# Designing a minibinder against phosphopantetheine adenylyltransferase

This site on an actinomycete phosphopantetheine adenylyltransferase posed a problem of mixed chemistry. A helical stretch of the target presented greasy methionine, proline, leucine and tyrosine side chains, while nearby loops offered backbone amides, asparagines and a lysine. A helical binder of 63 residues had to complement both.

The target sequence was: MRKAVCPGSFDPVTMGHLDIIGRAAQQYDEVTVLVTANPNKPSGMFTVDERLALIKESTAHFVNVKVDNWAGLLVDYTTANGIDAIVKGLRTALDYEYELPMAQMNRKLAGVDTLFLMTDPQYGYISSTLCKEVTKYGGDVSDMLPPAVAAAIVEKVKS

The starting binder was: MDPSDILSEEEKERLKELLYYMYNGYGLDDDEMKDFRALYDKLEPYEGAYNAAVESAFEYYYG

Structure prediction before any mutation:
Amino acid sequence: MRKAVCPGSFDPVTMGHLDIIGRAAQQYDEVTVLVTANPNKPSGMFTVDERLALIKESTAHFVNVKVDNWAGLLVDYTTANGIDAIVKGLRTALDYEYELPMAQMNRKLAGVDTLFLMTDPQYGYISSTLCKEVTKYGGDVSDMLPPAVAAAIVEKVKS
Amino acid sequence: MDPSDILSEEEKERLKELLYYMYNGYGLDDDEMKDFRALYDKLEPYEGAYNAAVESAFEYYYG
């Protein structure tokens, strides 16, 4: 059984994230979307529980995707759960340059491989931060977000 | 080249912090990414310096 993890803050999950998750789900028997929240920073727009629920709804059409959260070293999660690969989306060759040595160290020290997937150019401009900023100024980001997330982000900026 | 010859102690501590965020899947916000790129740009001209900095950070996490 081959298992992968897609880690991220997912505040919120975007269509760029779903593209990477779905492509990992085609190559692995199980994919965990792992919500990691930085304890050293203020809370994001969505709570961890809200992020988990939005991801679960947005990935329900994948039969082999599950959602979890983690507060610790990523490799401790991968070791405890028998994860074979960490999945990372890359937008540019420079992103690869940043990530390659960390992938090598993860393999050396924890025995976990990193799968790099090049982001589809149609999603290359999408980020959770961009979606939040545009929505705060009244812009429409519904093409950038899963439908449940698009509805949720509008409600968040009203509150 | 050893990153201790390129980066100040403050810069090395900042790089370790940013690598920790990237490593654990937290991601970097815009200001953090700007800091990371600036540090990477200082190391990039020196063969192996960034790799050595990453190795040092991982030894710290696992140490």

All structures and outcomes here came from computation, and none was measured. Each candidate was built on and compared with the reference, the best design up to that point. Residues belong to the binder unless identified as the target's.

1. The first candidate was N24V/R37H/Y62F. N24 hydrogen-bonded with target T36 and L74, R37 grazed target Y98, and Y62 rested on target V75 and L109. The changes were predicted to weaken binding. V24 now lay against target G72 and F62 against target L73, while H37 stayed peripheral. Valine has no side-chain amide to offer the target backbone, which may have contributed.

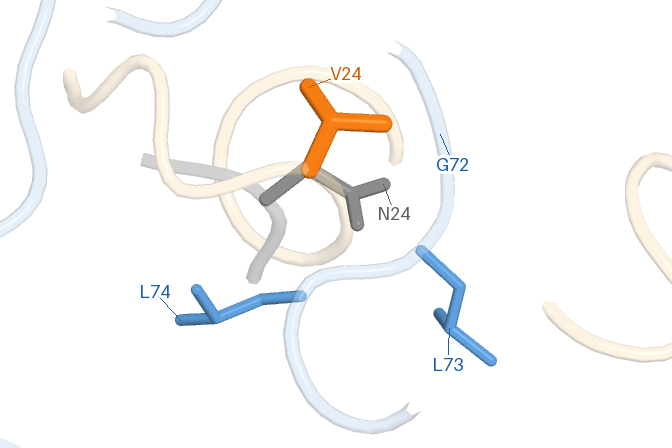
N24V is shown beside target G72, L73 and L74, with the old side chain gray, the new one orange and target residues blue. These views use one predicted model apiece and draw its polar contacts as dashes; the discussion ignores those that don't recur across predictions.

2. Y21S/F36V/N51L/E55H replaced residues that touched target N38, Y98, P101 and M105, respectively. By the model, this candidate was far less likely to bind. It could not be placed reliably on the target, leaving no new contacts to interpret. Removing two aromatic rings plausibly cost packing, but no single change could be blamed.

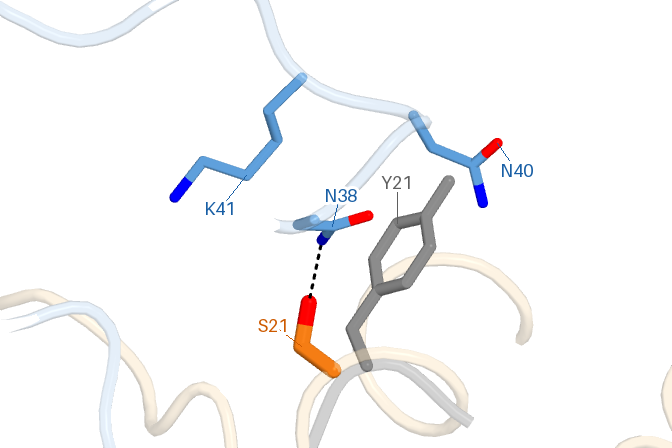
Y21S is shown with target N38, N40 and K41.

3. Next came Y23L/Y50F/N51P/Y62F. Y23 had touched target V75 and N106, Y50 had hydrogen-bonded to the backbone of target Y98, N51 had covered target P101, and Y62 had met target V75 and L109. The set was predicted to destabilize the complex. L23 reached target M102 and L74, and F62 moved to target L73. F50 lacked the hydroxyl for its backbone bond, and P51 lost steady contact. Either loss could have mattered.

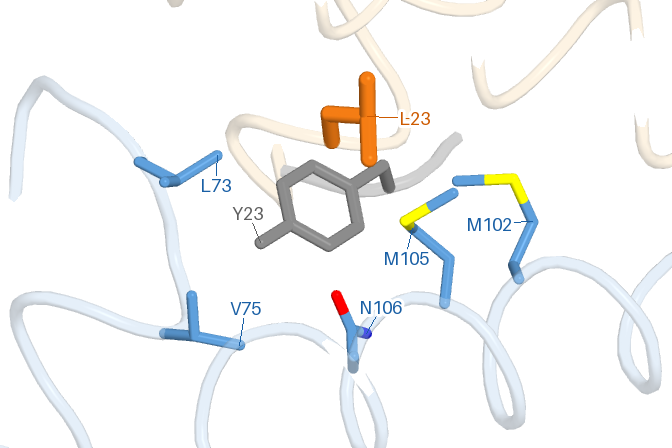
Y23L appears among target L73, V75, M102, M105 and N106.

4. In Y20M/D35S/E55K/F58Y, the outgoing Y20 touched target L73, E55 touched target M105, and F58 sat on target M102, M105 and L109. D35 had no lasting partner. This candidate was predicted to strengthen binding and became the reference. Y58 kept the ring's packing and added hydrogen bonds to target N106 and the backbone of target M102. M20 only brushed target N40, S35 remained unengaged, and K55 stayed on target M105, near the like charge of target K108. The new hydrogen bonds offered a tempting explanation, but four changes had arrived together.

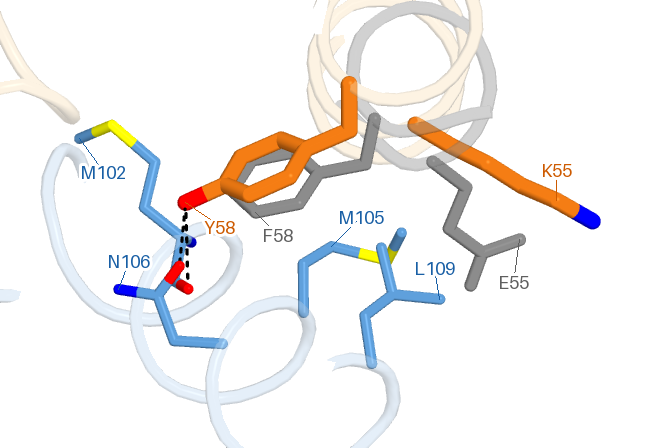
F58Y and E55K are shown with target M102, M105, N106 and L109.

5. Y23A removed a ring that, in the new reference, leaned on target M102. The change was predicted to stabilize the complex and was carried forward. A23 still touched target M102, so the contacts did not explain the gain. Perhaps a methyl group fitted more easily in this setting, or alanine's helical preference steadied the first helix.

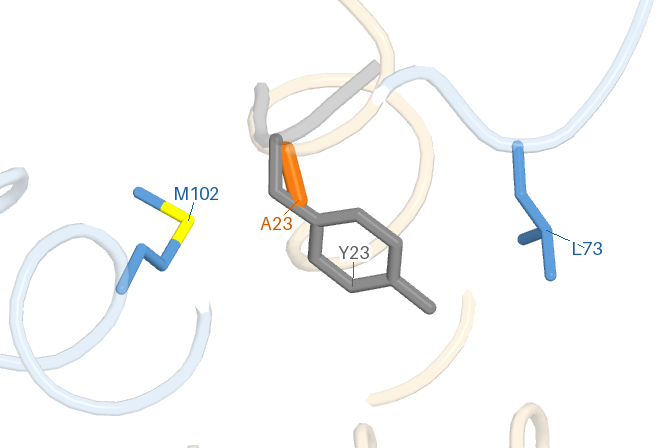
Y23A appears beside target L73 and M102.

6. M20Y/K55E/Y58F restored three starting residues. M20 had been skimming target L73, K55 touching target M105, and Y58 hydrogen-bonding to target M102 and N106. Predicted binding was essentially unchanged, and the reference stayed. F58 lost those bonds but still covered target M102, M105 and L109, while the M22 backbone regained a bond to target K88. Y20 remained marginal and E55 met target M105. With A23 present, the hydroxyl at 58 therefore seemed dispensable, unless the other reversions compensated.

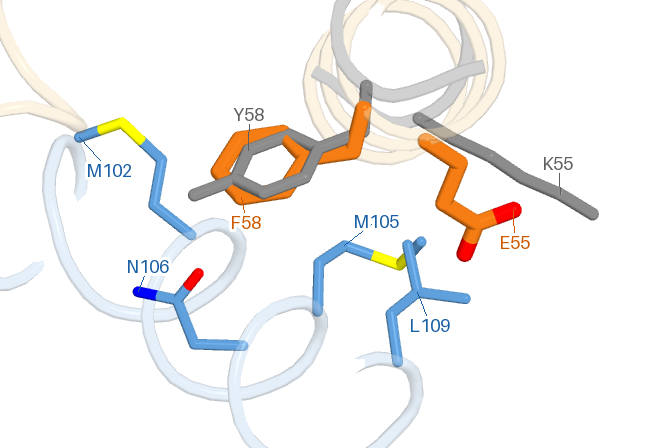
Y58F and K55E are drawn against target M102, M105, N106 and L109.

7. K12L/K16R/A49L altered two positions in the first helix and one in the third, none in sustained contact with the target. The model made this candidate more likely to bind, and it became the reference. The new side chains also stayed off the interface. Any benefit was presumably indirect, perhaps through better packing of the binder's own helices.

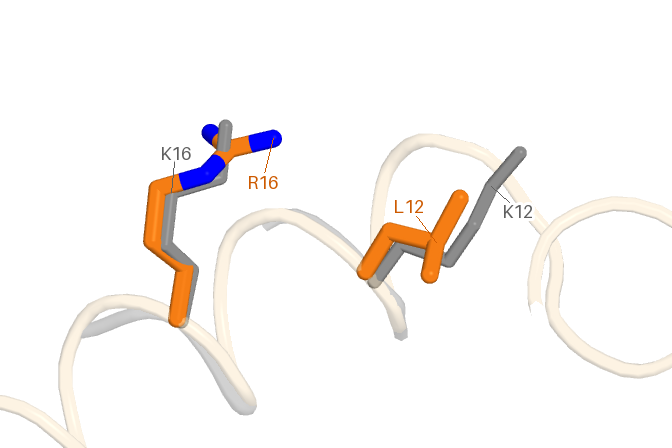
K12L and K16R are shown, with no target residue near enough to draw.

8. Y58L exchanged the third-helix tyrosine that contacted target M102, M105, N106 and L109 for a branched aliphatic residue. It was predicted to weaken binding greatly. L58 retained target M102 and M105, but made no hydrogen bonds and no longer reached target L109. N24 also lost its bond to target L74. Since phenylalanine had been tolerated, the ring's breadth and reach probably mattered more than the hydroxyl.

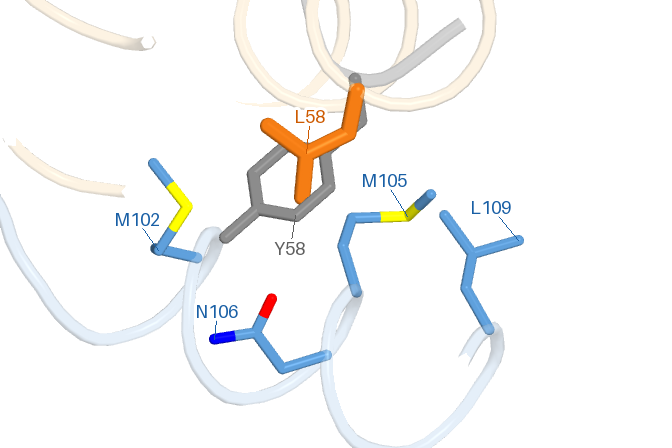
Y58L is shown with target M102, M105, N106 and L109.

9. Y40R/N51P/Y58L changed Y40, which lay on target L94 and Y98, along with N51 on target P101 and Y58 on the patch around target M105. A large destabilization of the complex was predicted. The binder shifted, with R40 trading ring packing for a salt bridge to target E97. P51 disengaged, and L58 touched only target M105 and L109. Y58L could have accounted for the decline by itself, so the arginine's effect remained unclear.

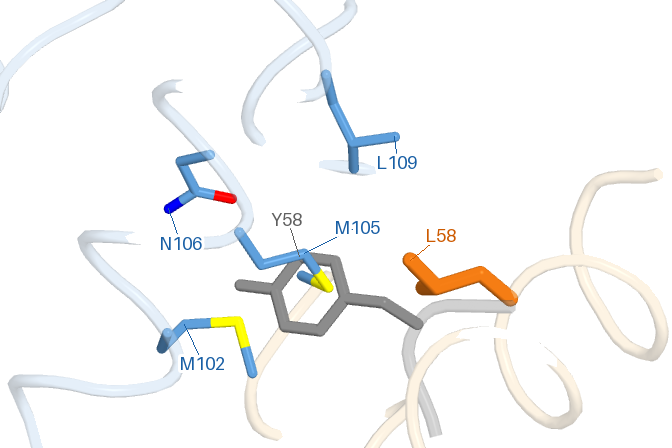
The Y58L change of this candidate appears beside target M102, M105, N106 and L109.

10. N51P was then tried alone, at the third-helix position resting on target P101. This candidate was much less likely to bind, by the model. P51 made no steady contact, Y58 lost its bond to the backbone of target M102, and Y26 left target P39. Proline lacks a backbone amide hydrogen, so it probably distorted the helix and disturbed contacts well beyond its own.

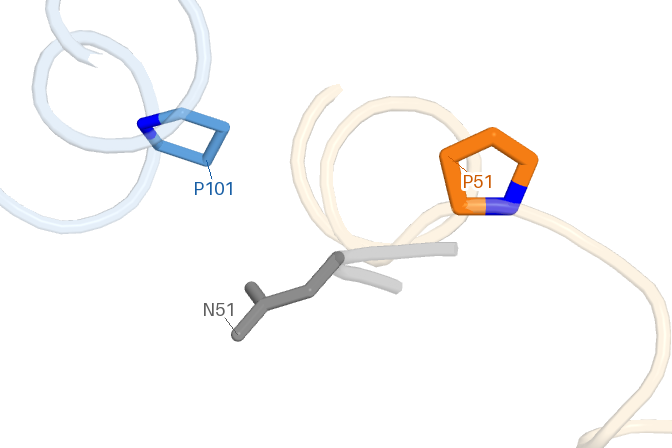
N51P is drawn next to target P101.

11. Before A23Y/N24H/E32D/Y50M, A23 touched target M102, E32 paired with target K41, and N24 and Y50 bonded to the backbones of target L74 and Y98, respectively. The complex was predicted to be about as stable as before, and the reference was retained. Y23 spread over target L73, M102 and M105 and made a backbone bond with target L74. H24 bonded to target G72, D32 kept the salt bridge, and M50 touched only target P101. Gains, including a salt bridge from R37 to target D95, may have offset the lost hydrogen bonds.

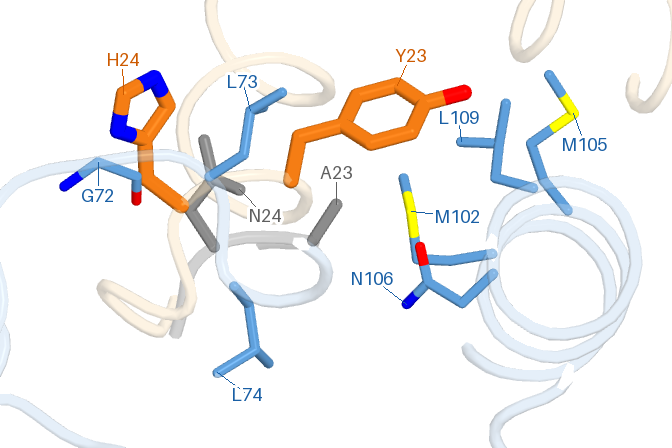
A23Y and N24H are shown with target residues including G72, L73, L74, M102 and M105.

12. Y21D/M22R/Y50F/Y58L involved Y21 on target N38, M22 on target M102, Y50 on target Y98 and P101, and Y58 on the patch around target M105. Binding was predicted to weaken sharply, and no dependable arrangement of the complex emerged. Placing a charged arginine by the target's methionine may have added to the cost already seen for Y58L.

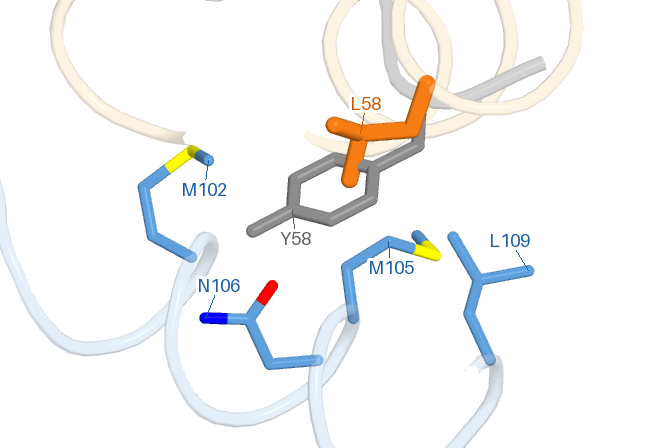
Y58L is pictured with target M102, M105, N106 and L109.

13. F36M/R37H/V54A/Y58W came next. F36 pressed on target Y98 and R37 grazed it, V54 spanned target P101 and M102, and Y58 bonded to target M102 and N106. Together, the changes were predicted to destabilize the complex severely. M36 still touched target Y98 and H37 hydrogen-bonded to it, but A54 no longer reached target M102. W58 kept the packing and the bond to target N106, though not the backbone bond. Thinner coverage of target M102, which M22 also left, was a possible cause, and tryptophan could not be judged separately.

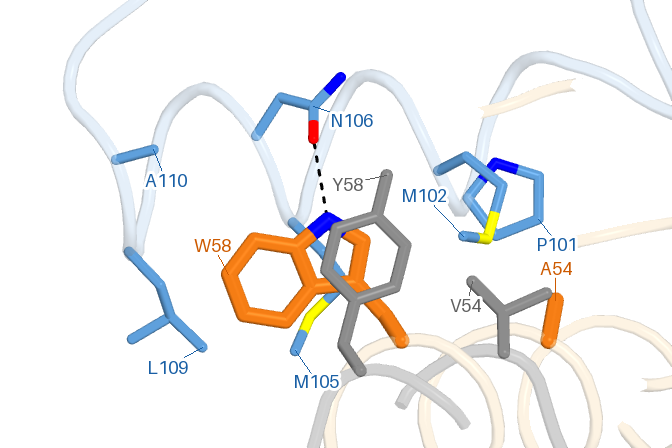
Y58W and V54A appear with target P101, M102, M105, N106 and L109.

14. L19F/Y26R/Y40L replaced L19 at the edge of target M102, the loop residue Y26 lying along target T36 through P39, and Y40 on target L94 and Y98. The model rated binding far less likely and gave no trustworthy placement. Losing two broad tyrosine surfaces was a plausible reason, although crowding by F19 could not be excluded.

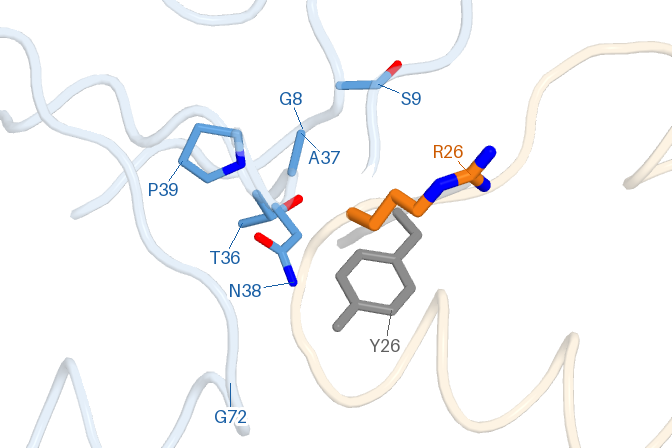
Y26R is shown near target residues including T36, A37, N38 and P39.

15. L19E/D29S/R37K changed residues that only brushed target M102, K41 and Y98, respectively. The prediction was for much weaker binding. E19 remained at the fringe of target M102, S29 grazed target T129, and K37 settled on target Y98. Elsewhere, N24 lost its bond to target L74 and Y26 slipped from target P39. A carboxylate in place of leucine may have disrupted hydrophobic packing, though the direct contacts explained little.

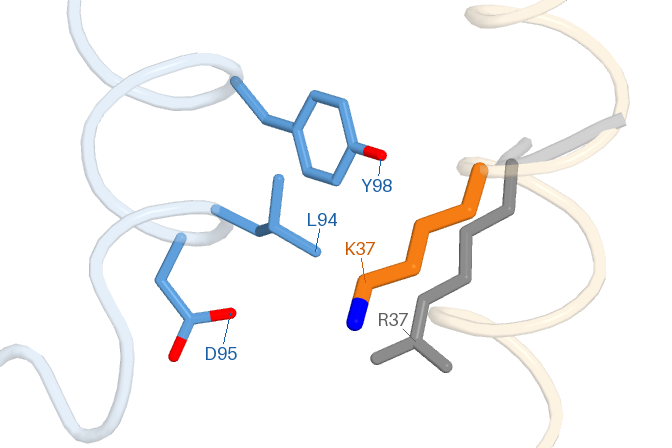
R37K is drawn with target L94, D95 and Y98.

16. N51E put a longer, acidic side chain where asparagine touched target P101. By the model, binding was about equally likely, and the change was not kept. E51 preserved the contact. This suggested that position 51 did not need asparagine specifically, and that proline's penalty had come from its backbone geometry.

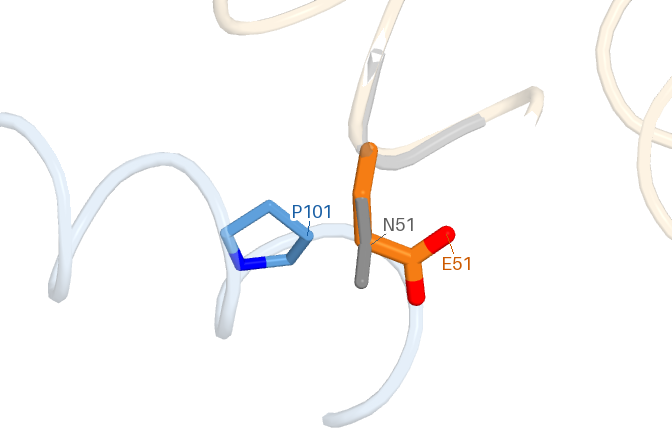
N51E appears beside target P101.

17. R37Q removed the charge from a second-helix residue in glancing contact with target Y98. It was predicted to leave binding much the same, so the reference stood. Q37 was just as peripheral, and M22 gained contact with target Y98. The positive charge apparently contributed little.

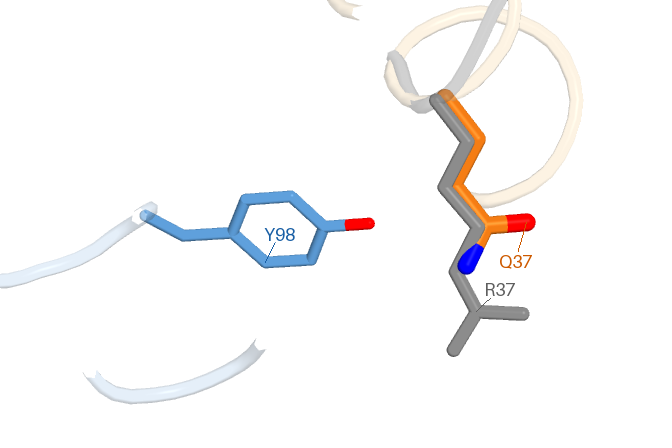
R37Q is shown next to target Y98.

The best design overall was candidate 7, which carried K12L/K16R/Y20M/Y23A/D35S/A49L/E55K/F58Y. By the model, it was far more likely to bind than the starting design, and its interface was predicted with confidence.

Its sequence was: MDPSDILSEEELERLRELLMYMANGYGLDDDEMKSFRALYDKLEPYEGLYNAAVKSAYEYYYG

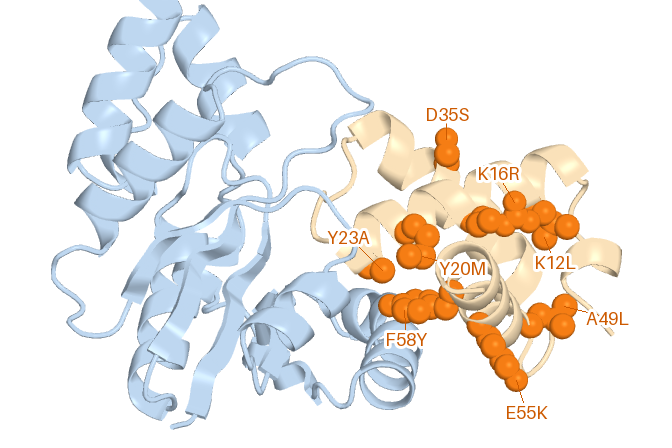
The whole final complex is shown with the target pale blue, the binder pale orange and side chains that differ from the start as orange spheres.

The predictions favored a binder that covered the target's hydrophobic helix closely. Position 58 did best with an aromatic ring across target M102, M105 and L109, either tyrosine or apparently phenylalanine. M22, A23 and V54 surrounded target M102, with alanine preferred to tyrosine at 23 when compared alone. The rings of F36, Y40 and Y50 gathered around target Y98, and Y62 bridged target L73, V75 and L109. On the polar side, the favored design laid Y21 and Y26 against the loop around target N38, bonded N24 to the backbone of target L74, and paired an acid at 32 with target K41. Most of these positions were changed only in groups, so their individual needs remained less certain.

Glutamate at 51 and glutamine at 37 were tolerated. The predictions most clearly disfavored leucine at 58 and proline at 51. More tentatively, they argued against stripping several interface rings at once or introducing charges at 19 and 22, beside target M102.